User: My target is the bacterial phosphocarrier protein HPr: MIETKIKIINKLGLHARASAKFVSTTSRFQSHIEVIKDSQTVNGKSIMGVMMLAANKGCELTLRIEGPDEVEMEKAVVDLINNCFGEPE
My starting nanobody is: QLQLVESGGGLVQAGGSLRLSCTASGSYNNIGWFRQGPGKEREFVAYIKVSTGSPYYADSVKGRFTISRDNAKNTLYLQMNSLKSEDTAVYYCAANPAYDGDKDVWGKGTRVTVSS
How does it sit?

Model: With each chain numbered sequentially, not by an antibody scheme, binder Asn30, Phe34, Asn96 and Asp104 surround Met48 on a target helix. Binder Asn96 and Asp104 also hydrogen-bond to target Ser46 in the adjoining loop, while binder Phe44 meets target Ala16 on another helix. Structures and effects alike come from computational prediction, not measurement.

User: Binder Asn29 rests against target Met52. Would Asn29→Phe count as affinity-maturing?

Model: No, predicted affinity stays flat. Phenylalanine meets the same methionine, and its larger surface apparently adds little.

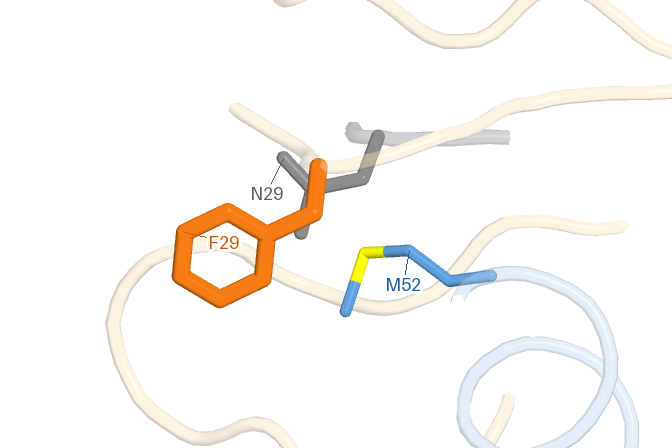
Asn29→Phe beside target Met52, with the old side chain gray, the new one orange and target residues blue. Each close-up shows one of several predicted models, with close polar atoms joined by dashes; the discussion ignores those that don't recur across predictions.

User: Binder Gly32 grazes target Met48. Is Gly32→Lys an upgrade?

Model: No, a predicted downgrade. The candidate has no reliable pose, perhaps because a long, charged side chain fits poorly against this hydrophobic helix.

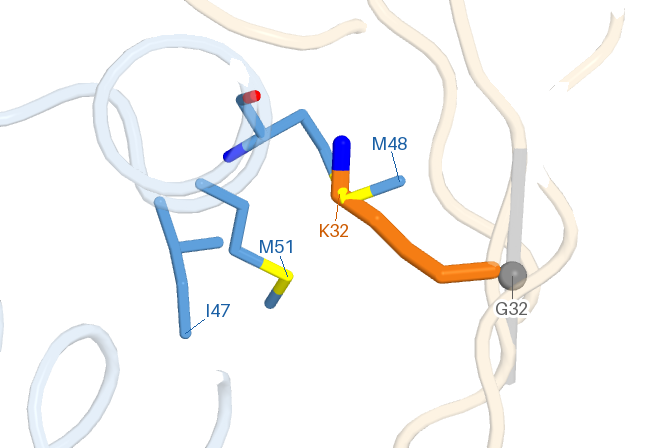
Gly32→Lys overlaid on the parent pose, near target Ile47, Met48 and Met51.

User: Binder Ala94 just reaches target Met48. Is the Ala94→Leu candidate worse at binding than the parent sequence?

Model: No, it is computed to be equivalent. Leucine packs against target Met48, but binder Phe34 loses that contact, so the changes may cancel.

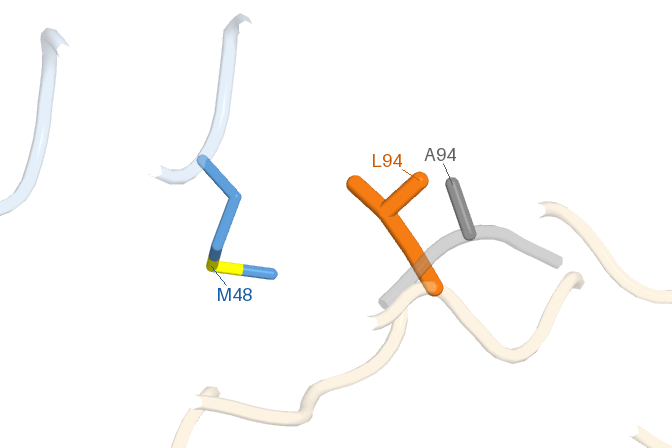
Ala94→Leu beside target Met48.

User: Binder Asp104 hydrogen-bonds to target Ser46 and the backbone of Ile47 and Met48. Does Asp104→His make a weaker binder?

Model: Yes, it is predicted to be weaker, with no dependable pose. A small carboxylate suits the exposed backbone amides where a helix begins, and histidine probably cannot replace it.

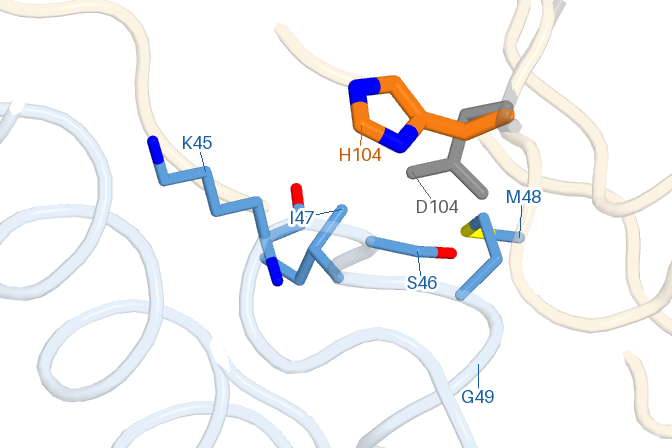
Asp104→His overlaid on the parent pose, near target Ser46, Ile47 and Met48.

User: Binder Asn96 bonds to target Ser46 and touches Met48. Suppose someone swaps in Asn96→Val. Is that an upgrade?

Model: No, more of a wash in the predictions. Valine keeps only the contact with target Met48. The pose shifts, bringing binder Glu41 to target His15 and Ala16 and binder Phe34 to target Met52, while binder Asp102 releases target Asn43. Gains plausibly offset losses.

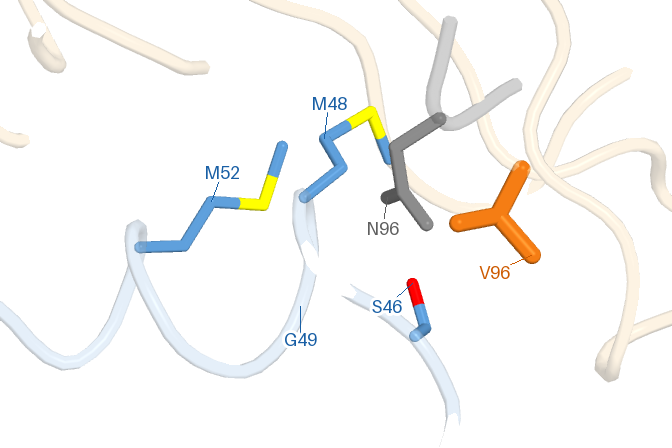
Asn96→Val beside target Ser46, Met48 and Met52.

User: Binder Asn30 lies against target Met48 and Met52, bonding to the former's backbone. Would Asn30→Arg mature affinity?

Model: Yes, it matures predicted affinity, and this candidate becomes the parent sequence. Arginine hydrogen-bonds to the backbone of target Thr41 in a shifted pose. Binder Glu41 gains target His15 and binder Phe34 gains target Met52, while binder Asp102 loses its backbone bond to target Asn43. Asn96→Val makes similar trades without benefit, so arginine's reach may be the difference.

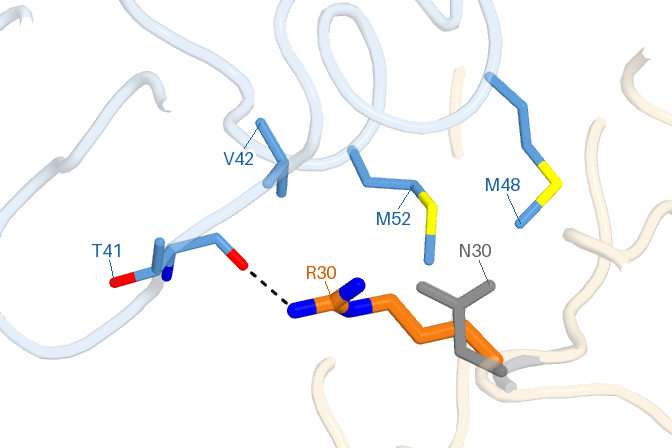
Asn30→Arg near target Thr41, Met48 and Met52, with the earlier binder overlaid on the new pose.

User: Binder Asp104 still holds target Ser46 and the neighboring backbone. Is Asp104→Arg an upgrade?

Model: No, a large predicted downgrade, with no convincing pose. Arginine likely brings too much bulk and an unfavorable charge to the helix's partially positive end.

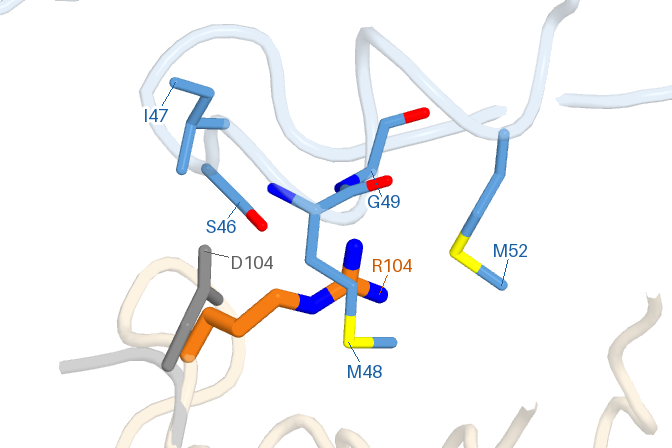
Asp104→Arg overlaid on the parent pose, near target Ser46, Ile47 and Met48.

User: Binder Gly101 has no consistent target contact. Does the Gly101→Glu candidate bind worse than the parent sequence?

Model: No, it is predicted to bind better, and the mutation is carried forward. Its backbone hydrogen-bonds to target Asn43, so the benefit may come from restraining a flexible loop rather than from charge.

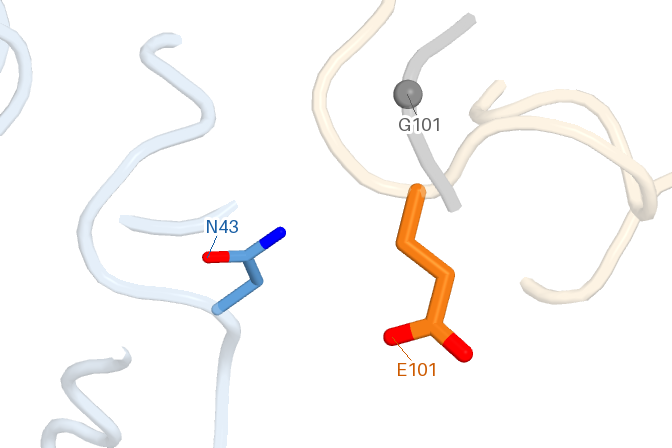
Gly101→Glu near target Asn43, with the earlier binder overlaid on the new pose.

User: Binder Asp104 now bonds to target Ser46 and the Ile47 backbone. Does Asp104→Glu weaken binding?

Model: Yes, modelled binding is far weaker. Glutamate bonds to target Ser46 and the Ile47 and Met48 backbone, but binder Asn96 loses its bond to that serine. Despite the identical charge, one extra methylene seems to disturb the network.

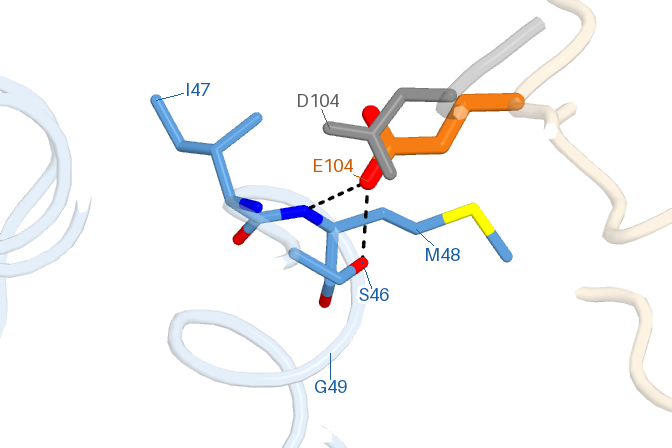
Asp104→Glu beside target Ser46, Ile47 and Met48.

User: Suppose someone makes Asp104→Arg in this newer parent sequence, replacing the same aspartate at target Ser46. Is that an upgrade?

Model: No, again a large predicted downgrade without a trustworthy pose. Binder Glu101 apparently cannot compensate.

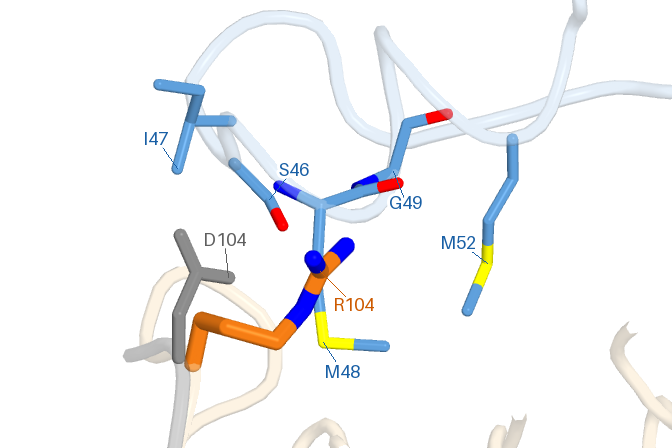
Asp104→Arg overlaid on the parent pose, near target Ser46, Met48 and Gly49.

User: Binder Asp102 hydrogen-bonds to target Asn43. Would Asp102→Ala be affinity-maturing?

Model: Yes, computed affinity improves, and the mutation joins the parent sequence. Alanine settles against target Lys45, while binder Glu101 loses its backbone bond to target Asn43. A small nonpolar group may be easier to bury here than a carboxylate, which must shed water.

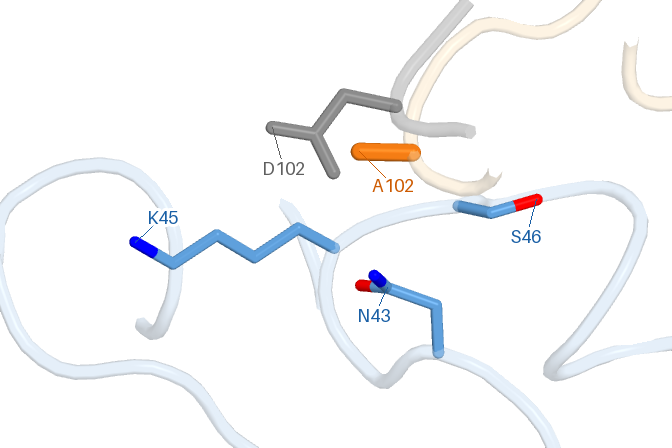
Asp102→Ala beside target Asn43, Lys45 and Ser46.

User: Binder Tyr47 bonds to target Gln40 and leans on Met52. Is Tyr47→Ala an upgrade?

Model: No, a predicted downgrade. Alanine still touches target Met52, as binder Arg30 and Tyr56 now do, but that probably cannot replace the ring and its hydroxyl's hydrogen bond.

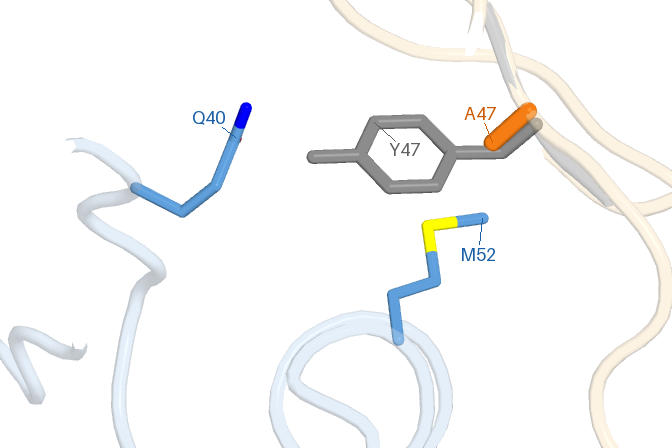
Tyr47→Ala beside target Gln40 and Met52.

User: Binder Ala94 now sits against target Met48. Is the Ala94→Tyr candidate worse than the parent sequence?

Model: Yes, it is predicted to be far worse, and its placement is uncertain. Leucine is tolerated in the starting design, but a rigid aromatic ring likely overfills this space.

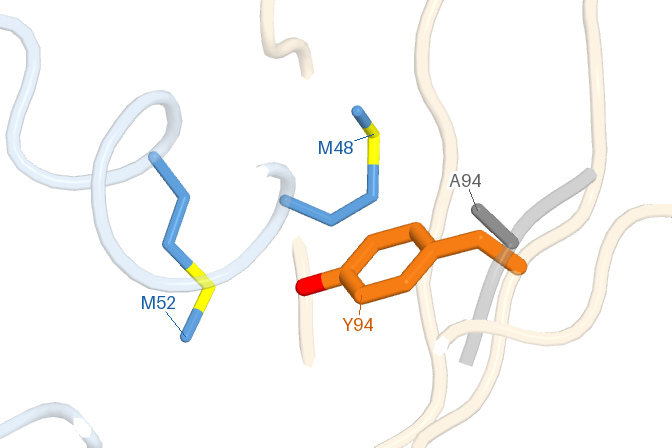
Ala94→Tyr beside target Met48 and Met52.

User: Binder Arg30 now only brushes target Thr41, Val42, Asn43, Met48 and Met52. Does Arg30→Trp make a weaker binder?

Model: Yes, much weaker in the predictions. Tryptophan packs against both methionines, and binder Glu41 gains a salt bridge to target Arg17, but binder Asn96 loses target Ser46 and Met48. The ring may crowd out that asparagine.

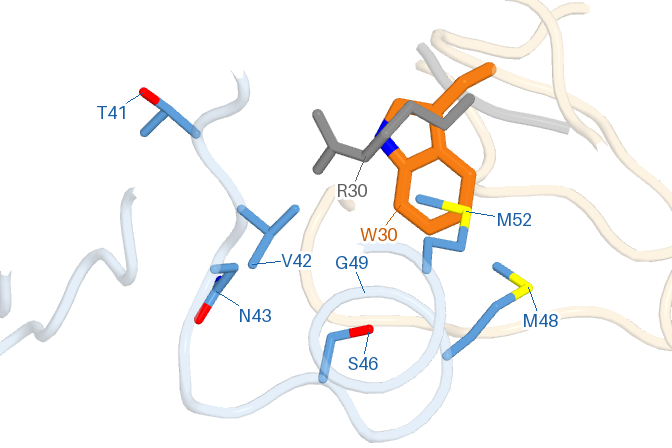
Arg30→Trp beside target Thr41, Ser46, Met48 and Met52.

User: Binder Glu101 skims target Asn43 and Ser46. Suppose someone swaps in Glu101→Ser. Does binding improve?

Model: No, it is a predicted wash. Serine hydrogen-bonds to target Asn43, and the tie suggests that negative charge is dispensable here. The parent sequence keeps glutamate.

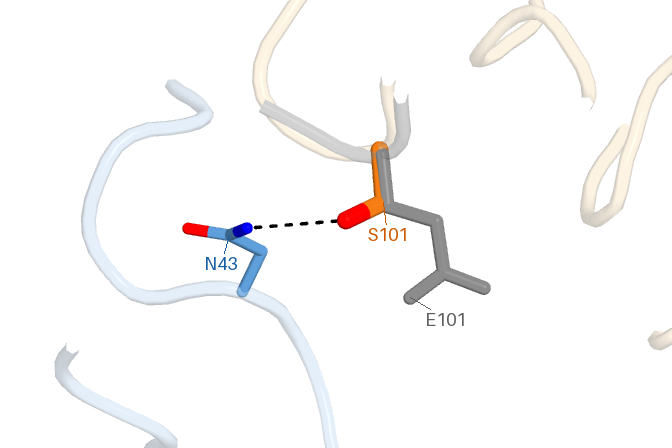
Glu101→Ser beside target Asn43.

User: Binder Asp104 bonds to target Ser46 and the Ile47 and Met48 backbone. Would Asp104→Gln mature affinity?

Model: No, it sharply erodes predicted affinity. Of those bonds, only the one to target Ile47 survives. Binder Glu41 also leaves target Ala16, while binder Arg42 meets target Met51. A longer, neutral amide appears to be a poor substitute for aspartate.

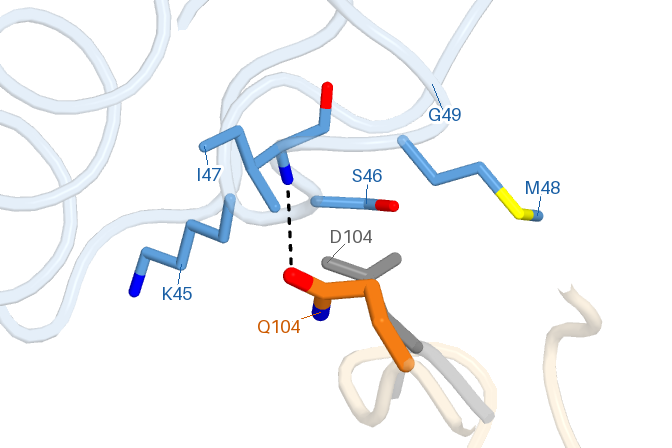
Asp104→Gln beside target Ser46, Ile47 and Met48.

User: Given binder Arg30's light contacts with the target strand and methionines, is Arg30→Phe an upgrade?

Model: No, a steep predicted downgrade. Phenylalanine rests on target Met52, and binder Glu101 reaches target His32. These contacts do not explain the loss, though it echoes the tryptophan result.

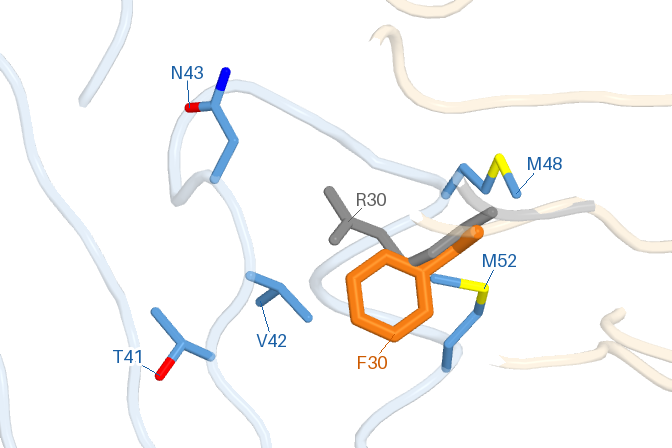
Arg30→Phe beside target Thr41, Met48 and Met52.

User: Arg30→Ser puts a small side chain at that same lightly touching position. Is this candidate worse than the parent sequence?

Model: Yes, modelled binding is worse. Serine bonds to the target Met48 backbone, as the original asparagine does, and the pose shifts. Several starting contacts return, while binder Glu41 loses target His15 and binder Phe34 loses target Met52. This suggests that arginine helps set the binder's orientation.

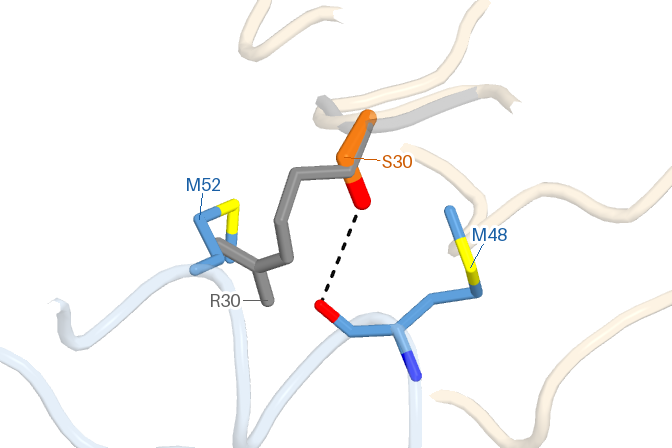
Arg30→Ser near target Met48 and Met52, with the earlier binder overlaid on the new pose.

User: Binder Tyr56 lies against target Gln40. Does Tyr56→Leu weaken binding?

Model: Yes, binding is expected to weaken. Leucine only grazes target Met52, which binder Arg30 now packs against. Tyrosine's flat ring probably covers target Gln40 in a way leucine cannot.

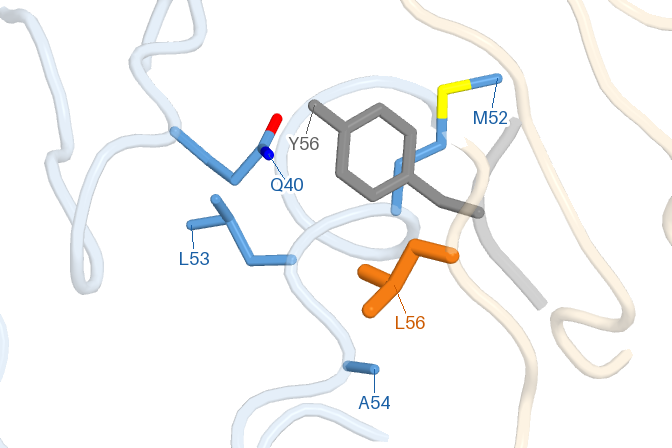
Tyr56→Leu beside target Gln40 and Met52.

User: Which candidate ranks highest?

Model: Asn30→Arg + Gly101→Glu + Asp102→Ala, which has a confidently modelled interface and is predicted to bind far better than the start. Its sequence is: QLQLVESGGGLVQAGGSLRLSCTASGSYNRIGWFRQGPGKEREFVAYIKVSTGSPYYADSVKGRFTISRDNAKNTLYLQMNSLKSEDTAVYYCAANPAYDEAKDVWGKGTRVTVSS

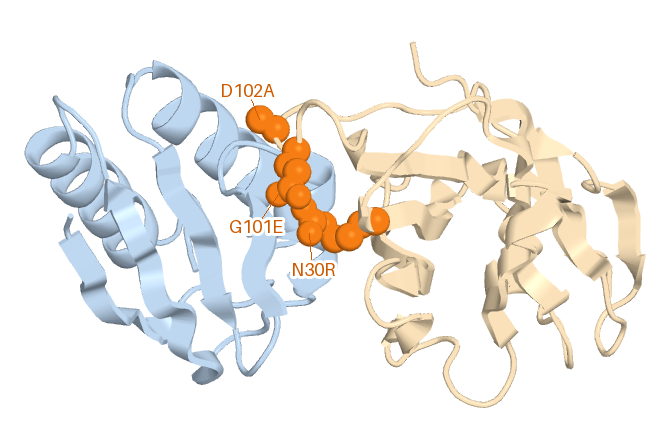
The whole complex, with HPr pale blue, the binder pale orange and side chains that differ from the start as orange spheres.

User: What does this target want from a binder?

Model: The predictions favor aspartate at binder position 104, holding target Ser46 and the start of the helix. Both length and charge seem to matter, since histidine, arginine, glutamate and glutamine all lose ground.

They also favor a mostly hydrophobic cradle, with binder Phe34, Ala94, Asn96 and Trp106 around target Met48, and binder Phe34, Phe44 and Tyr47 against target Met52. At the edges, binder Tyr47 and Tyr56 engage target Gln40, and binder Glu41 bonds to target His15 and the backbone of Ala16 and Arg17.

Elsewhere on the binder, they prefer arginine at 30, glutamate or serine at 101, and alanine over aspartate at 102. They argue against aromatic rings at 30 or 94, lysine at 32, and trimming the tyrosines at 47 and 56.